The binder covers a largely helical surface of DnrO, a protein from Xanthomonadales, where exposed nonpolar side chains lie among charged ones, next to a loop rich in alanine. Every structure and outcome described here is a computational prediction, and none comes from a laboratory measurement.

Target sequence: MKTRYAFPLLISTFVFASLPAIAQHEHDEHASHASPAAVAIPAQRHATDAPLRDGMARIRVALDELSHYEMGHMPQSVAVERVDAIKAATDSIFANCKLAPDADVALHAMLVPLLNGINAFRTDPADTSTVVAMRQAIADYPRVFDDPNWQPTADAGSEHAH

Starting binder, an 83-residue minibinder with three helices: QISFRHFYPRYLAYAKLALKKRGKKLKAEGYSRKEIKEILSKQALKMAYNVFNAMGYTNPEDYKLFQEKMLEVVEEVLEELAQ

The two are predicted to dock like this:
């Protein structure tokens, strides 16, 4: 019964493979934003290298600044510049980090959803929910990776939550 | 910018994890192998489109190769689910 309609869910396929132009969508966002391959929190956090730590620090700074855009306190042109900085940092990580295979897969499980959030922002910069999506994409980073420069939530969550 | 040729093999390892997770769920929900193949293939091609564009790649021969490799990953997933 429920198997019969699996095909119409891909109406958003740009290859025009799905002929039923039905607005029904199931599991589409499962692959793009819900992180269906959400990384498992390892018993021991993965090691980091300098390119990963430096790039993630730049991403963190830009995302923190974008909270002002979400509040309506930043011009859109400045928000675009911050998202461009996030993309550049992500590119630098992909180009320069050298991780063990299992750590590399875990990193992609965070950075690919981040890229999707970047693209969604660029498509509609007025949609601030894309900033929330970018922040959520990397929220588990300190639990998955041992980055000495990344403070645990104890300080960031209690002191600067206005 | 990292080149497509350096990017895509590491992406395929990630993509296989994501496709296998979904494939296991579909199998547990009673979908047939043919239905799972169709669902995962459409997902794989959508993933390829989204990340290729998000990375800023434009070469159509690279895109065609990427689609082929993603569909090969779907076949690997289907074989592993049959075990």
């Amino acid at each position: 019964m429920k198997t019969r309609y699996a095909f119409p869910l891909l109406i958003s396929t740009f290859v025009f493979a799905s002929l039923p132009a039905i607005a029904q969508h199931e599991h589409d966002e499962h692959a793009s934003h819900a992180s269906p391959a959400a990384v498992a929190i390892p018993a021991q956090r993965h090691a980091t290298d300098a390119p990963l730590r430096d790039g993630m620090a730049r991403i963190r700074v830009a995302l923190d600044e974008l909270s002002h855009y979400e509040m309506g306190h930043m011009p859109q042109s400045v928000a675009v510049e911050r998202v461009d900085a996030i993309k550049a940092a992500t590119d630098s990580i992909f180009a320069n980090c050298k991780l063990a295979p299992d750590a590399d897969v875990a990193l992609h499980a965070m950075l690919v959803p981040l890229l999707n959030g970047i693209n969604a922002f660029r498509t509609d910069p007025a949609d601030t929910s894309t900033v929330v999506a970018m922040r959520q994409a990397i929220a588990d980073y300190p639990r998955v990776f041992d980055d000495p420069n990344w403070q645990p939530t104890a300080d960031a969550g209690s002191e600067h939550a206005h | 910018q990292i080149s497509f040729r350096h990017f895509y093999p590491r992406y395929l390892a990630y993509a296989k994890l994501a496709l296998k997770k979904r494939g296991k769920k579909l199998k547990a929900e009673g979908y047939s192998r043919k239905e799972i193949k169709e669902i995962l293939s459409k997902q794989a091609l959508k993933m390829a489109y989204n990340v290729f564009n998000a990375m800023g790649y434009t070469n159509p021969e690279d895109y065609k190769l990427f689609q082929e490799k993603m569909l090969e990953v779907v076949e690997e997933v289907l074989e592993e689910l049959a075990q």

At the outset, the binder's Ile2, Phe7 and Met55 gather around target Phe94, its Tyr11 and Tyr14 rest on target Val112, and its Arg10 pairs with target Asp104. Each trial makes substitutions in the best binder so far, called the parent sequence, and is judged against it.

What does Tyr49Val + Met55Trp do in helix 2? Predicted binding is greatly reduced. Binder Tyr49 has no stable partner, but Met55 lies against target Phe94 and Leu115, and the variant cannot be placed reliably on the target. A rigid indole may be too bulky for a space that suits flexible methionine, though the two substitutions are not separated.

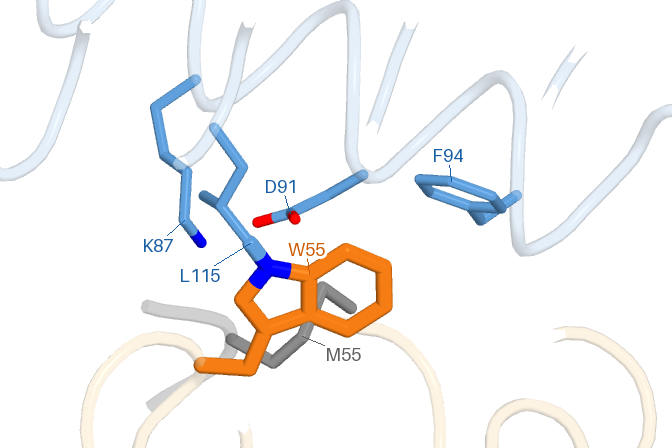
Met55Trp, with the old side chain in gray, the new one in orange, and target Lys87, Asp91, Phe94 and Leu115 in blue. Dashes in these pictures mark polar contacts in a single prediction; the text counts only contacts that most of the models share.

How does Tyr49Leu + Met55Arg fare at the same positions? It gives a far poorer predicted binder, with no dependable binding arrangement. Arginine is flexible, but bringing its charge to target Phe94 and Leu115 could be costly.

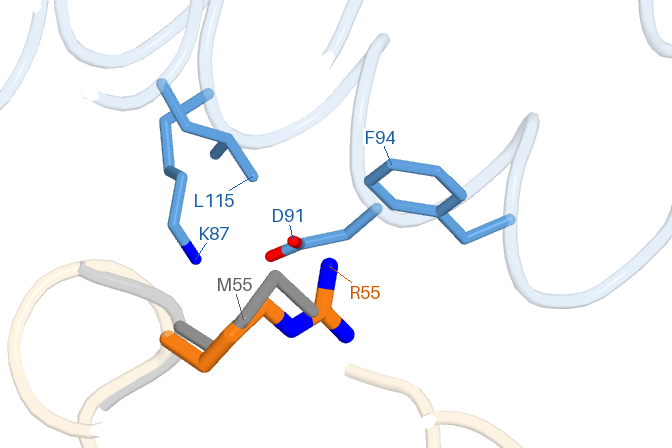
Met55Arg, overlaid on the parent's pose, beside target Lys87, Asp91, Phe94 and Leu115.

And what about Tyr49Ala + Met55Gln? Predicted binding is essentially unchanged, so the parent sequence stays. As the binder shifts, Gln55 keeps the contact with target Leu115, gives up Phe94 and hydrogen-bonds to Lys87. Glutamine is neutral and close to methionine in size, which may be why it fits. The binder's Tyr49 ring appears dispensable, pointing to position 55 in the two earlier losses.

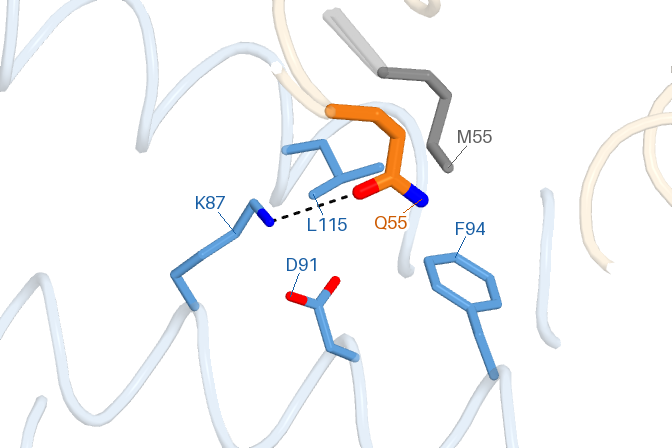
Met55Gln among target Lys87, Asp91, Phe94 and Leu115.

What follows from Asn50Thr + Ala54Tyr, also in helix 2? The predicted effect is strongly negative. In the parent, Asn50 grazes target Asn116 and Ala54 sits against target Leu115, while the variant has no trustworthy placement. Crowding is a plausible cause, since a large ring replaces a methyl group, but the threonine may contribute.

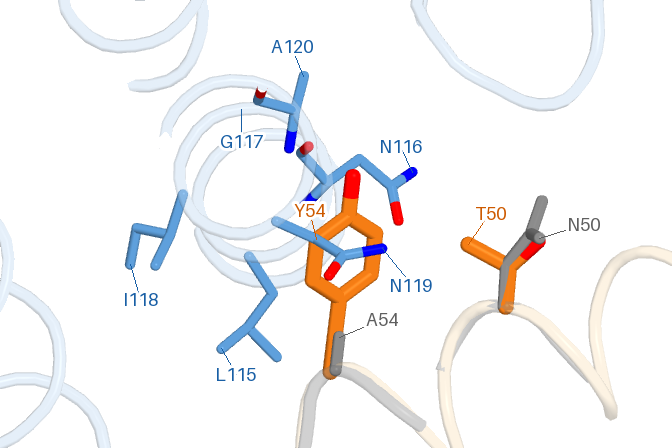
Asn50Thr + Ala54Tyr, overlaid on the parent's pose, near target Leu115, Asn116 and Asn119.

Does Lys42Tyr + Lys46His, earlier in that helix, make a difference? By the model, this variant is much less likely to bind. Neither lysine holds a lasting contact with the target, yet the complex becomes uncertain once they are replaced. The contacts do not explain this.

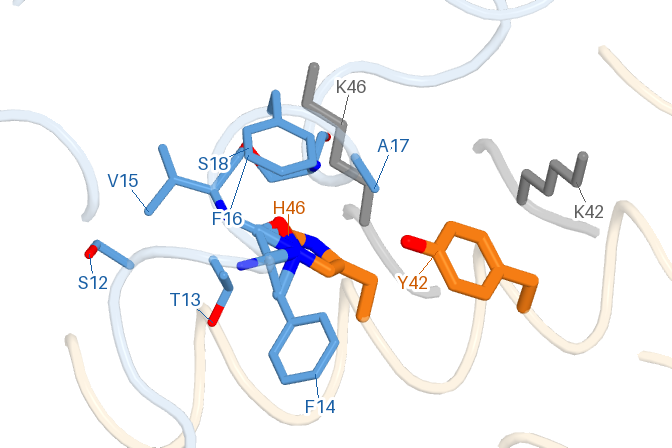
Lys42Tyr + Lys46His with the target stretch from Ser12 to Ser18.

What happens with Arg10Asn + Tyr31Glu, in helix 1 and the loop after it? Predicted binding is sharply reduced. Binder Arg10 forms a salt bridge with target Asp104, leans on His108 and hydrogen-bonds to the Phe94 backbone, whereas binder Tyr31 has no regular partner. The variant finds no convincing position, probably because asparagine lacks arginine's reach and charge, although both substitutions could matter.

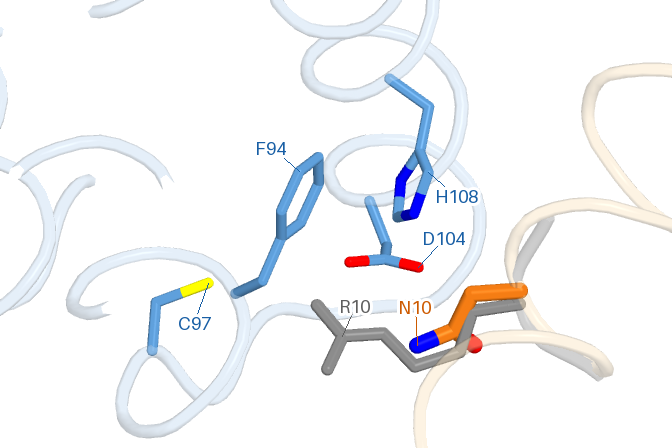
Arg10Asn, overlaid on the parent's pose, with target Phe94, Cys97, Asp104 and His108.

How does the design respond to Lys25Tyr + Lys46Leu, in helices 1 and 2? It becomes a poorer predicted binder. The binder moves, but neither position engages the target consistently before or after, so the contacts offer no explanation.

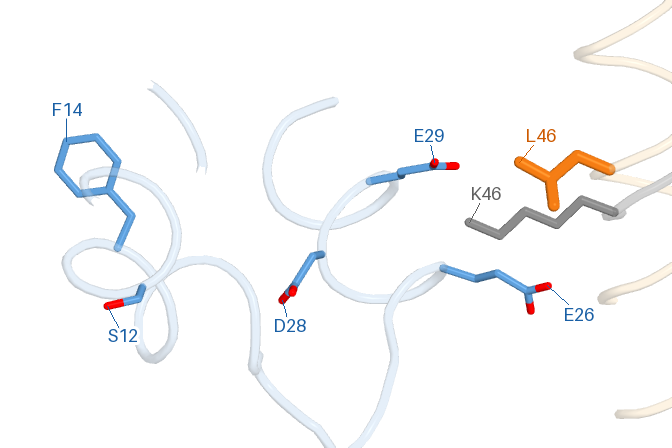
Lys46Leu with target Ser12, Phe14, Glu26, Asp28 and Glu29.

What does Lys21Gln do by itself in helix 1? Predicted binding is improved, and the variant becomes the parent sequence. Lys21 only brushes Pro36, Ala37 and Ala38 of the target loop, while Gln21 settles against Ala37. The binder shifts, and its Arg10 loses some packing against target Asp104. The gain belongs to this one substitution, perhaps because glutamine fits beside the loop more comfortably than lysine.

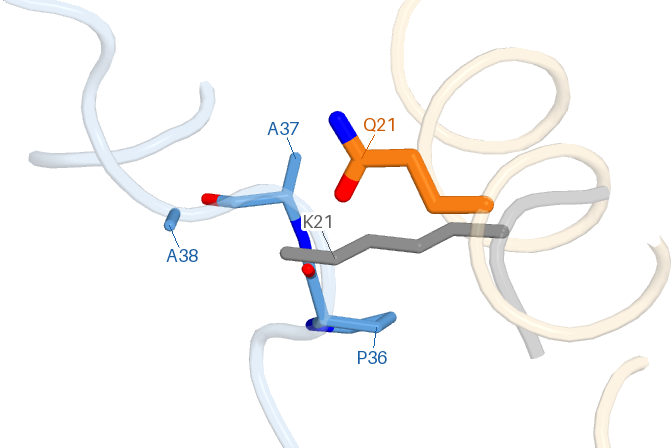
Lys21Gln beside target Pro36, Ala37 and Ala38.

What comes of Ile2Val + Ala18Val, in the opening loop and helix 1? The predicted effect is positive, and both valines are carried forward. Val2 covers target Phe94 and Ala95 as isoleucine does, while Val18 lacks alanine's contacts with target Pro36 and Ala37. Binder Leu17 also leaves Ala37, and binder Arg10 regains its packing against target Asp104. The benefit may come from reseating the whole binder, and neither valine can be credited alone.

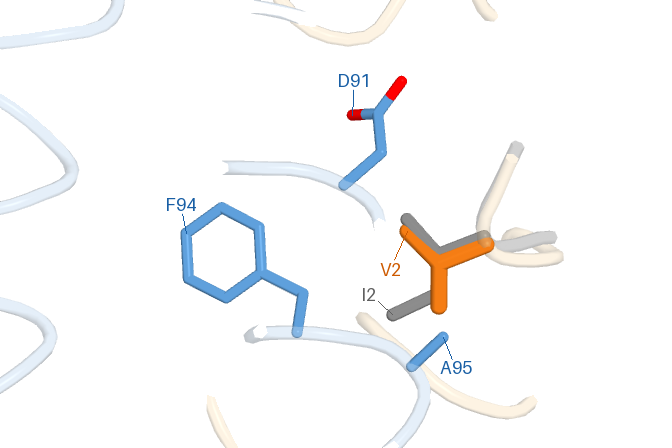
Ile2Val next to target Asp91, Phe94 and Ala95.

Does reversing a charge in helix 1 with Lys24Glu matter? Predicted binding is about the same, and the substitution is not kept. Although the binder shifts, neither side chain has a steady partner on the target, which may explain the indifference.

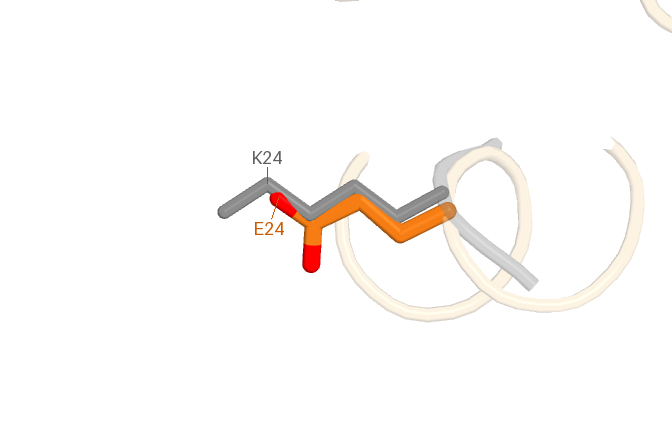
Lys24Glu, with no target residue near enough to draw.

How does Ala13Pro + Val51Thr, in helices 1 and 2, turn out? The result is a better predicted binder and the new parent sequence. Pro13, like alanine, only skims target Val105, and the light contact at binder position 51 moves from target Leu115 to Val112. In the adjusted complex, binder Arg10 loses packing against target Asp104 but keeps the salt bridge. These contacts do not account for the gain, which is notable because proline usually strains a helix.

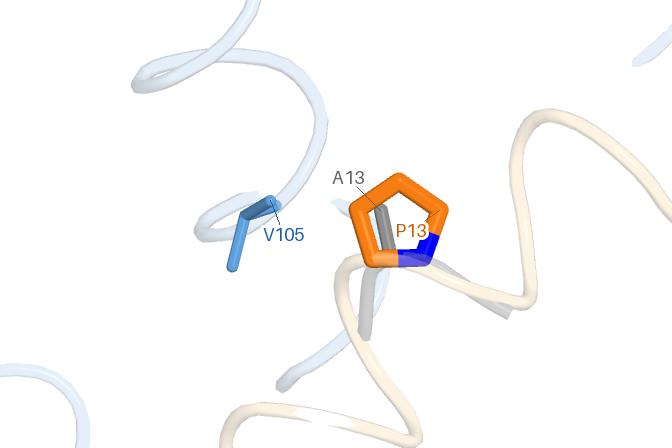
Ala13Pro near target Val105, with the previous binder overlaid on the new pose.

What is the effect of Phe7Leu + Arg10Pro in helix 1? The model makes this variant far less likely to bind. In the parent, Phe7 presses on target Phe94, while Arg10 pairs with target Asp104 and hydrogen-bonds to the backbone of Phe94 and Cys97. No reliable complex emerges afterward. Proline can supply none of those bonds and may distort the helix, and losing the aromatic ring could add to the cost.

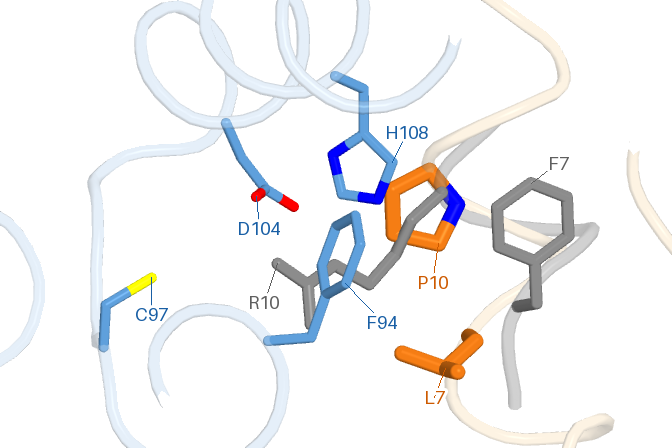
Phe7Leu + Arg10Pro with target Phe94, Cys97, Asp104 and His108.

Where does Gln21Arg + Ala82Asp, in helices 1 and 3, leave the design? Predicted binding is roughly unchanged, and the parent sequence stands. Gln21 rests on target Ala37 and hydrogen-bonds to the Ala38 backbone, whereas Arg21 merely grazes Ala38. Binder position 82 has no stable contact either way. Glutamine's particular contacts therefore seem optional, and positive charge alone is unlikely to explain lysine's poorer showing.

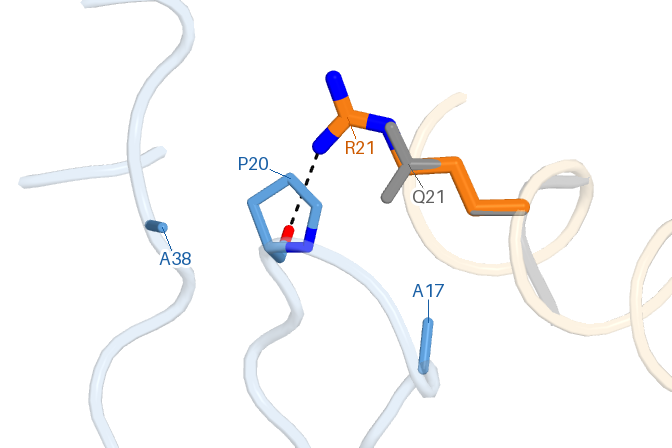
Gln21Arg with target Ala17, Pro20 and Ala38, the previous binder overlaid on the new pose.

Does Pro60Leu + Tyr63Met in helix 3 alter anything? The predicted effect is about neutral, and neither is retained. The binder shifts, but both positions stay without lasting target contacts, consistent with little direct role in the interface.

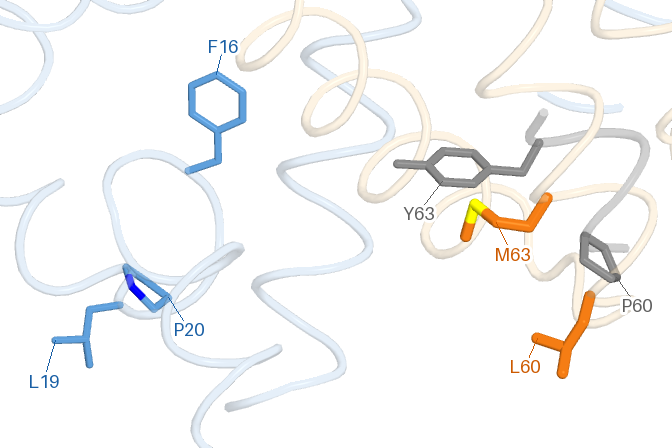
Pro60Leu + Tyr63Met with target Phe16, Leu19 and Pro20.

What about shrinking two side chains with Gln1Ser + Ala54Gly? By the model, binding is about as likely as before, so the parent sequence remains. At the binder's tip, Ser1 keeps a faint contact with target Asp91 and adds one with Ala95. In helix 2, Ala54 lightly touches target Lys87, Leu115 and Asn119, and glycine drops only Asn119. Such glancing contacts probably contribute little.

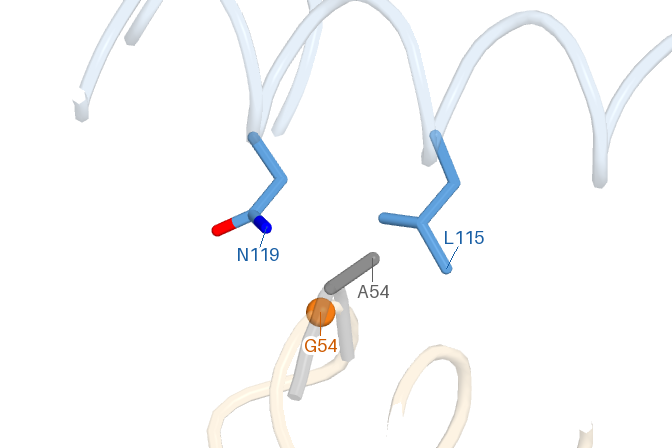
Ala54Gly beside target Leu115 and Asn119.

How does Leu17Pro + Lys42Tyr, in helices 1 and 2, compare? It yields a much poorer predicted binder. Leu17 lies against target Val105, and Pro17 loses that nonpolar contact as the binder moves, possibly bending the helix too. Binder position 42 has no steady contact in either form, but Lys42Tyr also features in an earlier large loss, so proline cannot take all the blame.

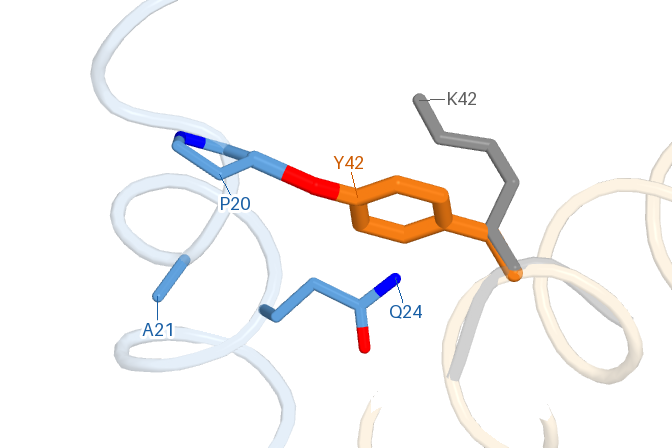
Lys42Tyr with target Pro20, Ala21 and Gln24, the previous binder overlaid on the new pose.

What does Gln1Val + Tyr11Arg do at the tip and in helix 1? Predicted binding is heavily reduced. Val1 only brushes target Lys87 and Asp91, while Arg11 keeps tyrosine's contact with target Val112 and adds His108. The interface rearranges: binder Phe7 reaches target His108, the binder's Asn53 backbone bonds to target Asn119, and binder Tyr14 trades target Val112 for Val105. Meanwhile, binder Leu17 leaves Val105 and binder Arg10 loses its bond to target Cys97. The new contacts apparently fail to make up for the displaced ones.

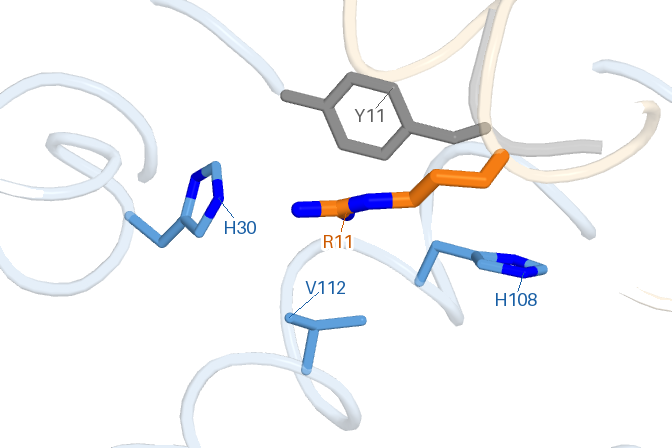
Tyr11Arg among target His30, His108 and Val112.

What results from His6Lys + Arg33Glu, in helices 1 and 2? Predicted binding is effectively unchanged, and the pair is not adopted. His6 hydrogen-bonds to the backbone of target Phe94, while Lys6, in a shifted complex, lies against target Ala95 and bonds to its backbone. One bond plausibly stands in for the other. Binder position 33 has no regular partner either way.

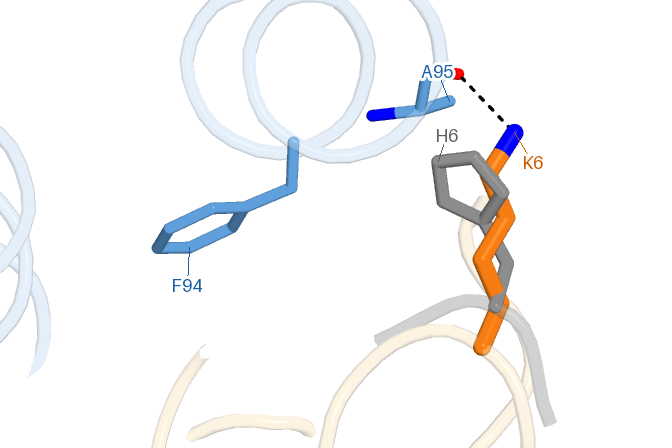
His6Lys beside target Phe94 and Ala95.

The best design overall carries Ile2Val + Ala13Pro + Ala18Val + Lys21Gln + Val51Thr. It is a far better predicted binder than the start, and its interface is modelled with confidence.

Final sequence: QVSFRHFYPRYLPYAKLVLKQRGKKLKAEGYSRKEIKEILSKQALKMAYNTFNAMGYTNPEDYKLFQEKMLEVVEEVLEELAQ

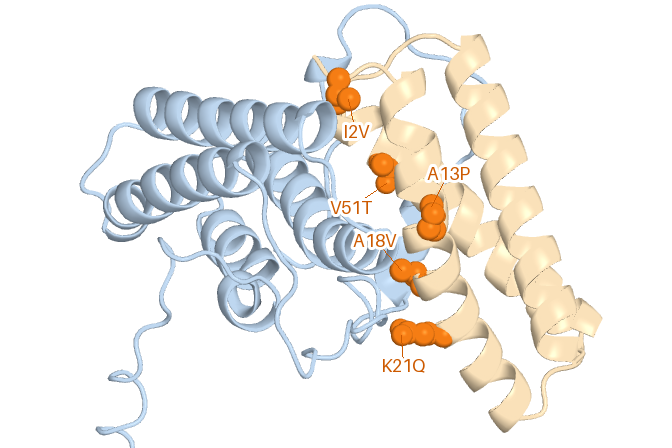
The whole final complex, with the target in pale blue, the binder in pale orange and side chains that differ from the start as orange spheres.

For this target, the predictions favor a binder that surrounds target Phe94 with nonpolar side chains: valine at position 2, phenylalanine at 7 and methionine at 55, which also reaches target Leu115. Glutamine is tolerated at 55. They favor arginine at 10, long enough to link target Asp104 with the backbone of Phe94 and Cys97, and accept histidine or lysine as a hydrogen-bond donor at 6. Further along helix 1, tyrosines at 11 and 14 cover target Val112, and leucine at 17 covers target Val105. In the final complex, binder Val18 and Gln21 both meet target Ala37, with glutamine preferred to lysine at 21.

The predictions disfavor variants with tryptophan or arginine at binder position 55, a large ring at 54, arginine at 11, proline at 17, or replacements for Arg10. Variants that replace binder Lys42 or Lys46 also fare poorly, for reasons the contacts do not reveal. All of these cautions come from paired substitutions, so the share of each position remains an inference.